The target is a protein annotated as a 3-oxoacyl-ACP synthase from an unclassified Limnohabitans bacterium, and the sequence may be one domain of it. Enzymes of this name extend fatty acid chains. The binder is a nanobody, a single antibody domain that grips mainly through three loops, CDR1 to CDR3. Both chains are numbered sequentially as shown.

Target sequence: MADVLPYLACGEESAVYAFTGRLQSALPADAAQVLQRIADDEQGHANLIAAIQAELPAAGISISPLRLAQFFRRIEAATPAEHLARVAALDWAVCKLLQPLLRIGGPVSQAPLLHSAMCDLRQDEARHVRLARGLAQQMGFSATQQTAINLDMQQRLQRLMQPVHAALQRLRGQ

Starting binder: DVQLVESGGGLVQPGGSLRLSCAASESFFSISMFAWYRQGPGEQRELVAVITARGTTDYADSVKGRFTISRDNAKNMVYLLMSNLRPEDTAVYYCNRVGWSPWGQGTQVTVSS

The predicted pose of the binder on its target:
């Protein structure tokens, strides 16, 4: 987990960026309020990950902040609707990454406080995916378009996570 | 409502130092990742430095060891301290929040005798 937590923090930062700033300004006030609540939740998740990271051994491989910045820059979209769809896809991809790691009987489940915290995070991410997808659909982004974006984003996340691929496989296999 | 205002640019001699400032009016400053970019004449905008919400920094090889990015969450400020400046550092410097943020006007840095 220590090698993987910096990369999971990438998902939390992406969610904050997606739901704040320019995107809120481009949406009606009630939608902007929904995005504000999501961003507040993601701030809580970032604090939780930081606390967990402090209790774990130092990572042997660290994520490059430059690679993170380039990743987020490359997923920026031209329109608010497309950007919402891409952020929903990123959160969906993070949920897919987390699900096998959090299985009962796996290595993470043997640390109950860590396991409970990561399960809460995954549940919140799934809730945020539904909200962001709903807003994108209201703005004209079809389910077919979303499926294609989801698969592309999953591949992008896998490339970003490549330095910890072996650690991920060990957590999944156990 | 994300607005970033760059300042602190100017004319400086080779080997000199300059500190750029970036004022943010963003309500999520403390949890945002910020970066400095630069664009020389006829060039593409280049990422030069980044600072994460947790304070972790990274630099392009061309500026590593000479530039220092920092942040002040209490004042919503991001800084770029540039030392041992070279003529090739001449550019318009931009501060940007990572994640779908508009570009500001930038601040010109000119390194010349």
């Amino acid at each position: 987990m220590a090698d993987v937590l910096p990369y999971l923090a990438c998902g939390e930062e992406s969610a904050v960026y997606a739901f704040t700033g320019r995107l809120q300004s481009a949406l009606p006030a009630d939608a902007a309020q929904v995005l504000q609540r999501i961003a507040d939740d993601e701030q809580g998740h970032a604090n939780l990950i930081a606390a967990i990271q402090a209790e774990l051994p130092a990572a042997g491989i660290s994520i490059s902040p430059l690679r993170l910045a380039q990743f987020f820059r490359r997923i920026e979209a031209a329109t608010p609707a497309e950007h919402l769809a891409r952020v929903a896809a990123l959160d969906w991809a993070v949920c897919k990454l987390l699900q096998p790691l959090l299985r009962i009987g796996g290595p993470v489940s043997q640390a109950p406080l860590l396991h409970s915290a990561m399960c809460d995070l995954r549940q919140d991410e799934a809730r945020h995916v539904r909200l962001a997808r709903g807003l994108a659909q209201q703005m004209g982004f079809s389910a077919t378009q979303q499926t294609a974006i989801n698969l592309d984003m999953q591949q992008r996340l896998q490339r970003l996570m490549q330095p910890v691929h072996a650690a991920l496989q060990r957590l999944r296999g156990q | 409502d994300v607005q970033l205002v760059e300042s602190g640019g100017g004319l400086v001699q080779p080997g000199g130092s300059l500190r750029l400032s970036c004022a943010a009016s963003e309500s999520f400053f403390s949890i945002s990742m910020f970066a400095w970019y630069r664009q020389g004449p006829g060039e593409q905008r280049e990422l030069v430095a980044v600072i994460t919400a947790r304070g972790t920094t990274d630099y392009a090889d061309s500026v590593k060891g000479r530039f220092t990015i920092s942040r002040d969450n209490a004042k919503n400020m991001v800084y770029l301290l540039m030392s041992n400046l070279r003529p090739e550092d001449t550019a318009v410097y931009y501060c940007n929040r990572v994640g779908w943020s508009p570009w500001g006007q930038g601040t010109q840095v000119t390194v010349s005798s």

Structures and gains or losses in binding alike come from computation, not from measurement.

The site is built from helices and the loops between them. Its greasy floor includes the target's Y17, P65, L66, L68, A69 and F72, and polar or charged residues such as Q36, S64, R73 and E76 lie around it. In the starting model, the binder's CDR1 places F28 on T20 and Q36, and M33 on Y17, L68 and A69. In CDR2, V50 packs on P65, L66 and A69, while D58 hydrogen-bonds to S64. In CDR3, N96 hydrogen-bonds to R73, R97 holds the Y17 and T20 stretch, V98 sits on Y17, A69 and F72, and W100 covers R22, L23, E76, T79, P80 and H83.

The first mutant carries M33F+N96Q+V98Y. Binding is evaluated for the trio, which is predicted to hurt it badly, so the starting design remains the running best. M33 and V98 both rest on the greasy floor, and N96 bonds to R73; the mutant yields no trustworthy placement in which to trace their replacements. The larger ring at 98 may crowd a surface that suits compact valine, but the three swaps cannot be separated.

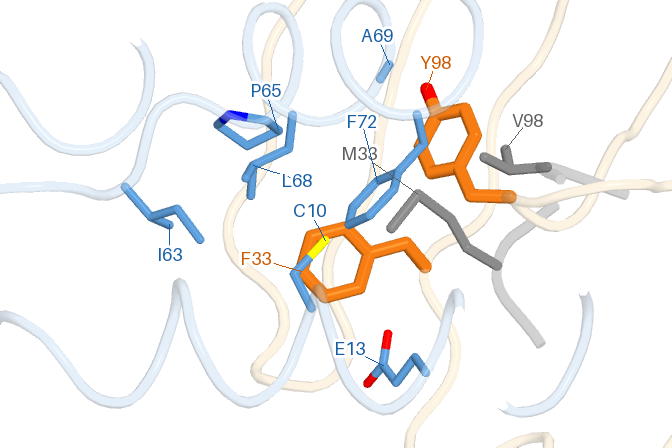
M33F and V98Y in close-up, with the old side chains gray, the new ones orange and the target's residues blue, including P65, L68, A69 and F72. These views use one predicted model apiece and draw its polar contacts as dashes; the description keeps to bonds found in a majority of the models.

Next come F28W in CDR1 and N96W in CDR3. If F28W+N96W is engineered into this binder, the target is predicted to find it a tighter partner, and this mutant becomes the running best. F28 packs on T20 and Q36; W28 packs on T20 and G21 and hydrogen-bonds to Q36. N96 gives up its hydrogen bond to R73, and W96 instead packs on R73 and A69. A likely reason is that tryptophan offers a broad aromatic face at both places, plus a polar group that Q36 can use at 28.

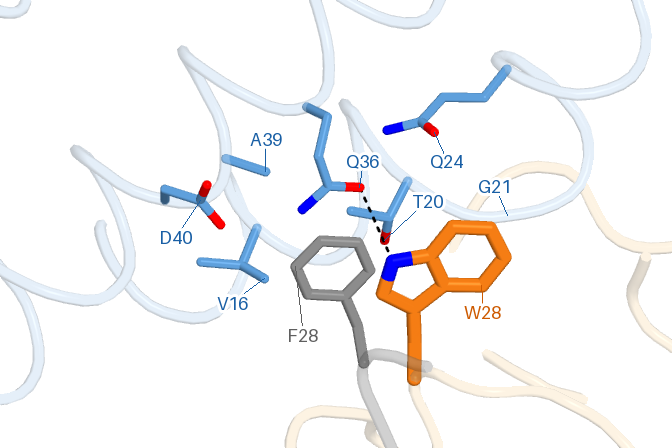
F28W beside the target's T20, G21, Q24 and Q36.

The next mutant combines S32D in CDR1, R54Q in CDR2 and R97S in CDR3. Judged against the running best, S32D+R54Q+R97S confers diminished predicted binding, and is set aside. D32 packs on Y17, which S32 only grazes. R54, however, forms a salt bridge with the target's E13, and Q54 hardly reaches it. R97 hydrogen-bonds to T20 and to the backbone of Y17 and T20; S97 bonds to R22 instead. The loss of positive charge opposite E13 plausibly contributes, though the shares of the three swaps are unknown.

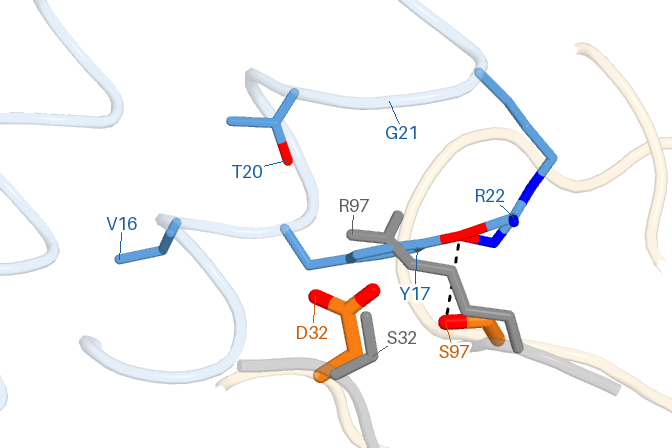
S32D and R97S beside the target's Y17, T20, G21 and R22.

W28F+R54K+W100F touches all three loops. Here's the takeaway: predicted binding deteriorates, and the running best stands. F28 packs on Y17 and T20 but loses the hydrogen bond to Q36. K54 keeps its positive charge, yet the salt bridge with E13 is gone. F100 still packs on R22, L23 and H83, but gives up A26, E76, T79 and P80, as well as the hydrogen bond to the backbone of A77. Phenylalanine is smaller than tryptophan and has no polar group in its ring, which fits the losses at both aromatic positions.

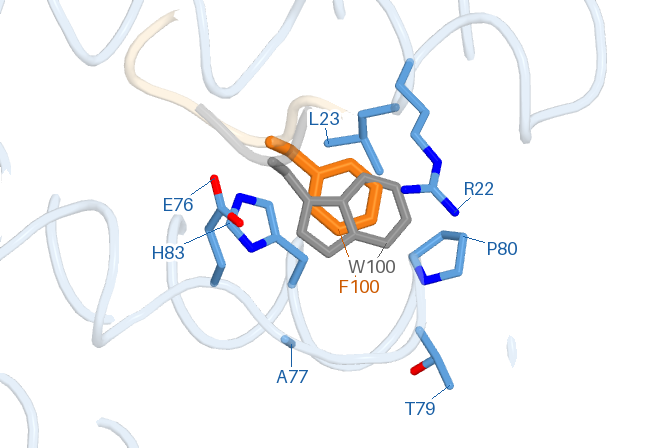
W100F beside the target's R22, L23, E76, A77, T79, P80 and H83.

M33Y in CDR1, Y59F in CDR2 and S101K in CDR3 are tried together. The binder bearing M33Y+Y59F+S101K is predicted to stick to the target better than the running best, and takes its place. M33 lies on Y17, P65, L68 and A69; Y33 keeps Y17, leaves the other three, and gains packing and a hydrogen bond with E13. Position 59 only grazes L66 before and after. S101 has just slight contact with R73 and E76, whereas K101 hydrogen-bonds to E76 through its backbone and to the backbone of A78 through its side chain. The new polar contacts at 33 and 101 probably help, but no variant isolates either.

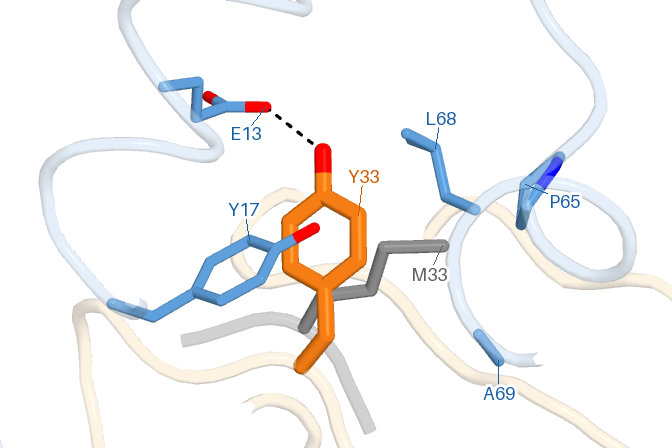
M33Y beside the target's E13, Y17, P65, L68 and A69.

S32G, T52V and W100Y form the next mutant. Taken together, S32G+T52V+W100Y may well bind the target far less tightly than the running best, by prediction, and it goes no further. S32 has little contact to lose, T52 packs on P65, and W100 fills the R22 to H83 stretch while bonding to the backbone of A77. The model finds no dependable pose for the replacements. Tyrosine's smaller ring may fill less of the surface under W100, but that remains a guess.

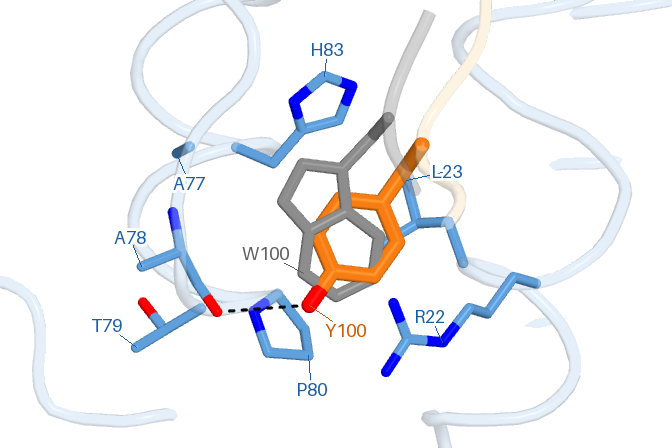
W100Y beside the target's R22, L23, A77, T79, P80 and H83.

W28Y+T56I+G99S follows. Binding is evaluated for this mutant, and the swaps are predicted to hurt it severely; the running best is kept. W28 packs on T20, G21 and Q24 and bonds to Q36. Y28 still bonds to Q36, adds D40, and packs on V16 and T20. I56 only grazes I63 and P65, and S99 packs on Y17, where G99 makes slight contact with F72 and H83. Elsewhere D58 loses its bond to S64, and R97 its bond to the backbone of Y17. These losses may matter, but the contacts don't fully explain so large a drop.

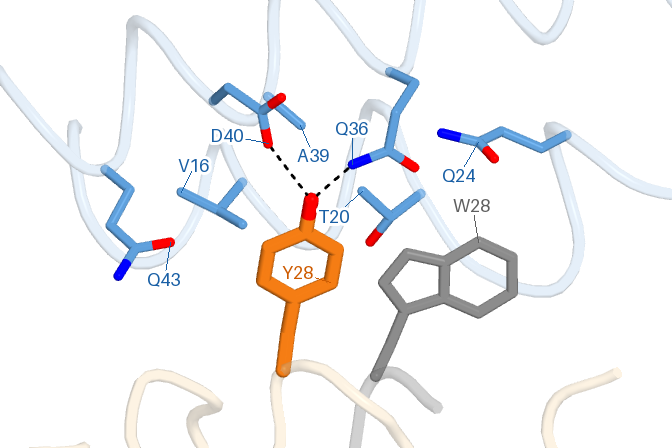
W28Y beside the target's V16, T20, Q24, Q36 and D40.

W28K and Y33M both fall in CDR1. If W28K+Y33M is engineered into this binder, the target is predicted to find it a much looser partner, and the running best is unchanged. K28 barely meets Y17, forfeiting the packing on T20, G21 and Q24 and the bond to Q36. M33 returns to L68 and A69 but abandons E13 and Y17. The whole binder shifts, and the R54 salt bridge and the D58 bond to S64 disappear. Lysine lacks the aromatic face of tryptophan, a plausible part of the cause.

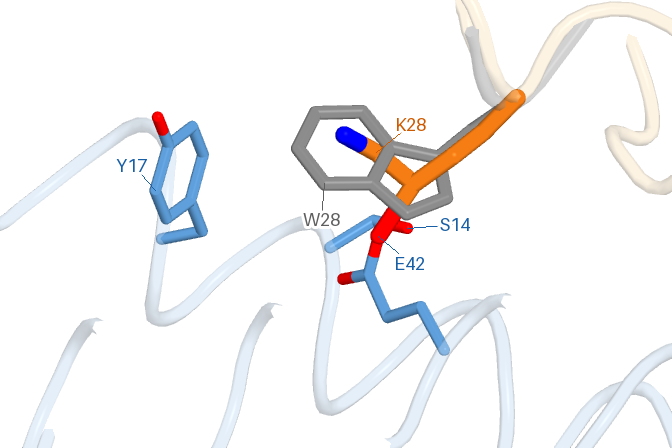
W28K, with the old binder laid onto the new pose, beside the target's S14, Y17 and E42.

V50Q in CDR2 is joined by G99Y in CDR3. Judged against the running best, V50Q+G99Y confers greatly diminished predicted binding and is dropped. V50 packs on P65, L66 and A69, and G99 only grazes F72 and H83. No believable pose emerges for the mutant. Placing polar glutamine against a greasy patch is a reasonable suspect, as is the bulk of tyrosine at 99.

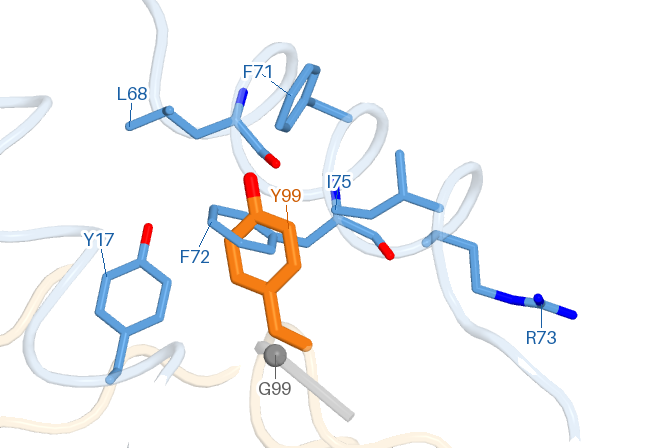
G99Y, laid onto the earlier design's pose, beside the target's Y17, L68, F72 and R73.

D58S+G99T changes the same two loops. Here's the takeaway: predicted binding deteriorates sharply, and the running best holds. D58 hydrogen-bonds to S64 and to the backbone of L66, and packs on P65 and L66; G99 has only its light contact with F72 and H83. The mutant's own contacts cannot be read with confidence. Serine is shorter than aspartate and uncharged, so it may not sustain those bonds.

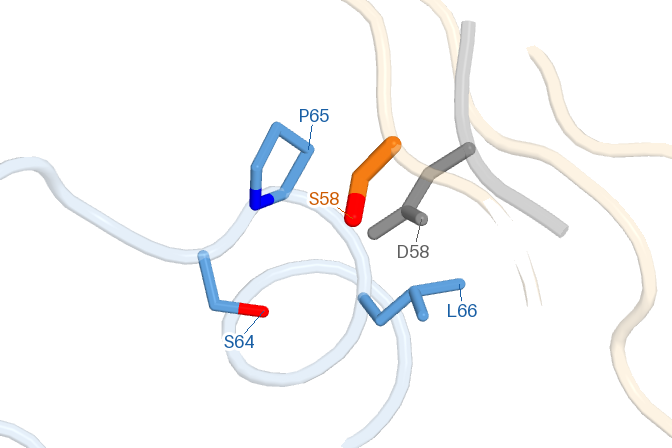
D58S beside the target's S64, P65 and L66.

W28Y now appears with R97L and K101R. The binder bearing W28Y+R97L+K101R is predicted to stick to the target far worse than the running best, which remains in place. Y28 packs on V16 and Y17 and bonds to Q36 and D40. L97 only grazes E76, losing R97's packing on Y17 and its hydrogen bonds to Y17 and T20. R101 brushes several residues, including R22, but makes neither of K101's bonds, to E76 and A78. Leucine cannot replace arginine's side-chain hydrogen bonds, which probably accounts for part of the drop.

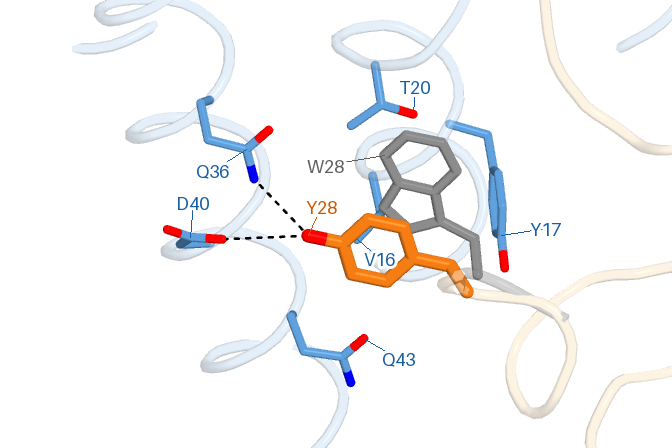
W28Y, with the old binder laid onto the new pose, beside the target's V16, Y17, T20, Q36 and D40.

D58T, F59W and W96T make up the next mutant. Taken together, D58T+F59W+W96T may well bind the target far less tightly than the running best, by prediction, and is not carried forward. D58 supplies the bonds to S64 and L66, F59 merely grazes L66, and W96 packs on F72 and R73. The replacements have no reliable modelled position. Threonine lacks both the charge of aspartate and the aromatic surface of tryptophan, so either loss could contribute.

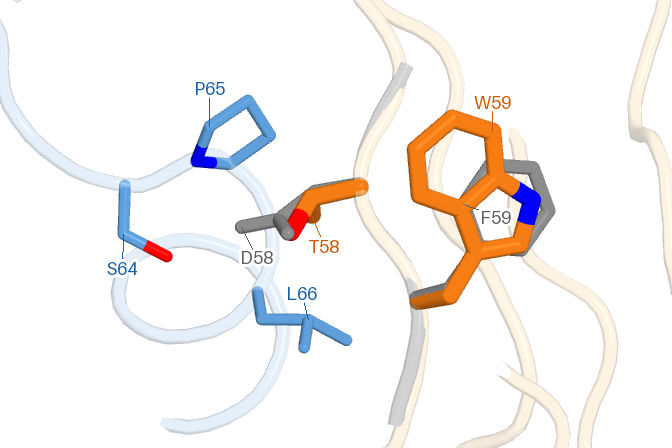
D58T and F59W, laid onto the earlier design's pose, beside the target's S64, P65 and L66.

Three CDR2 swaps come next: V50A, R54Y and D58Y. Binding is evaluated for V50A+R54Y+D58Y, which is predicted to hurt it heavily, leaving the running best as it was. V50 packs on P65, L66 and A69, R54 pairs with E13, and D58 bonds to S64 and L66. The model cannot settle the mutant on the site. Two charged side chains vanish at once, and alanine offers less greasy surface than valine; which matters most is unresolved.

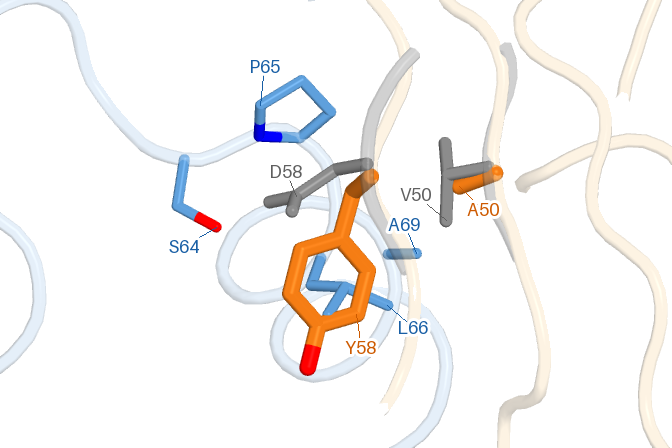
V50A and D58Y, laid onto the earlier design's pose, beside the target's S64, P65, L66 and A69.

W96N+G99F+W100F rewrites much of CDR3. If it is engineered into this binder, the target is predicted to find it a far looser partner, and the running best survives. W96 packs on F72 and R73, G99 makes slight contact, and W100 spans R22 to H83 with a bond to the backbone of A77. No convincing pose results. Two broad tryptophan surfaces are reduced together, a plausible cause that still leaves the role of F99 open.

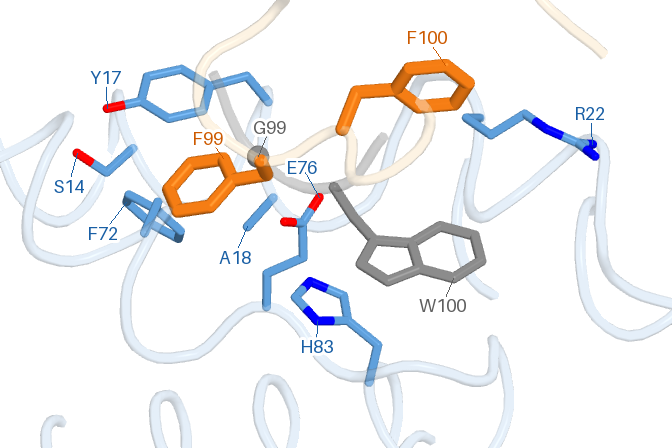
G99F and W100F, laid onto the earlier design's pose, beside the target's Y17, R22, F72, E76 and H83.

The last mutant holds V50L, R54S and K101R. Judged against the running best, V50L+R54S+K101R confers much diminished predicted binding and is rejected. V50 lies on P65, L66 and A69, R54 pairs with E13, and K101 bonds to E76 and A78. The mutant's pose is too uncertain to show what replaces these contacts. Serine removes the charge that faces E13, the simplest suspect among the three.

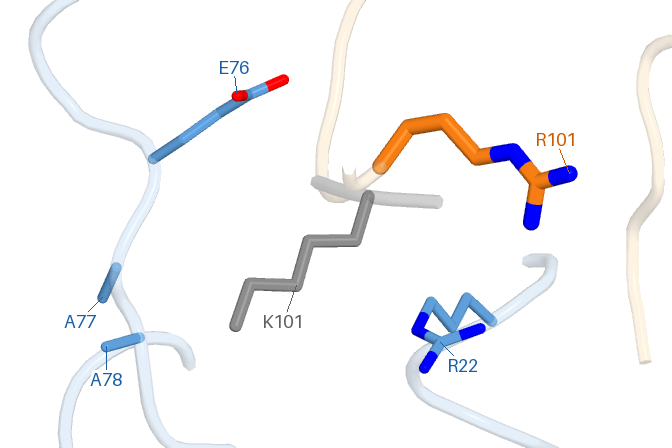
K101R beside the target's R22, E76, A77 and A78.

The overall best is therefore the mutant that brought in M33Y, Y59F and S101K on top of F28W and N96W. It is predicted to bind far better than the starting design.

Final binder: DVQLVESGGGLVQPGGSLRLSCAASESWFSISYFAWYRQGPGEQRELVAVITARGTTDFADSVKGRFTISRDNAKNMVYLLMSNLRPEDTAVYYCWRVGWKPWGQGTQVTVSS

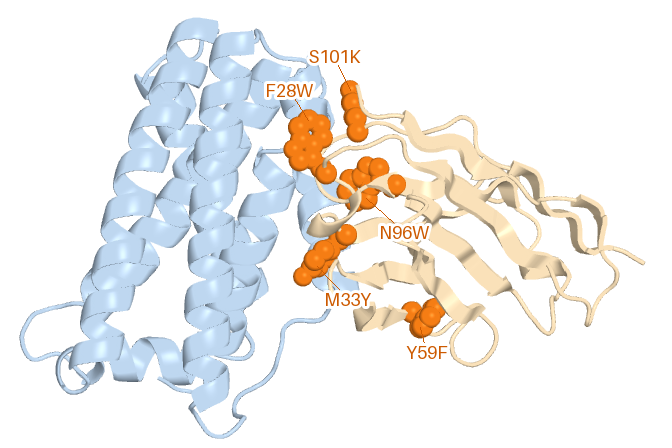
The whole final complex, with the target pale blue, the binder pale orange, and the side chains that differ from the start shown as orange spheres.

What this target wants, as far as the predictions go, is broad aromatic cover flanked by well-placed charge. Every mutant changes at least two residues, so these lessons describe combinations, not proven single effects. The predictions favor tryptophan at binder position 28, over T20, G21 and Q24 with a bond to Q36; phenylalanine, tyrosine and lysine there all sit in weaker mutants. They favor tryptophan at 96, against F72 and R73, and at 100, across R22 to H83, where neither phenylalanine nor tyrosine holds up. Tyrosine at 33 suits E13 and Y17.

In CDR2, the predictions favor a compact greasy valine at 50, arginine at 54 to pair with E13, and aspartate at 58 for S64 and L66. In CDR3, they favor arginine at 97 for Y17 and T20, and lysine at 101 for E76 and A78; arginine at 101 appears only in losing company. Best avoided are swaps that shrink the tryptophans, strip the charge from 54 or 58, or put a polar side chain at 50. Glycine at 99 is best left alone, since every replacement tried there accompanies a large predicted loss, though always alongside other swaps.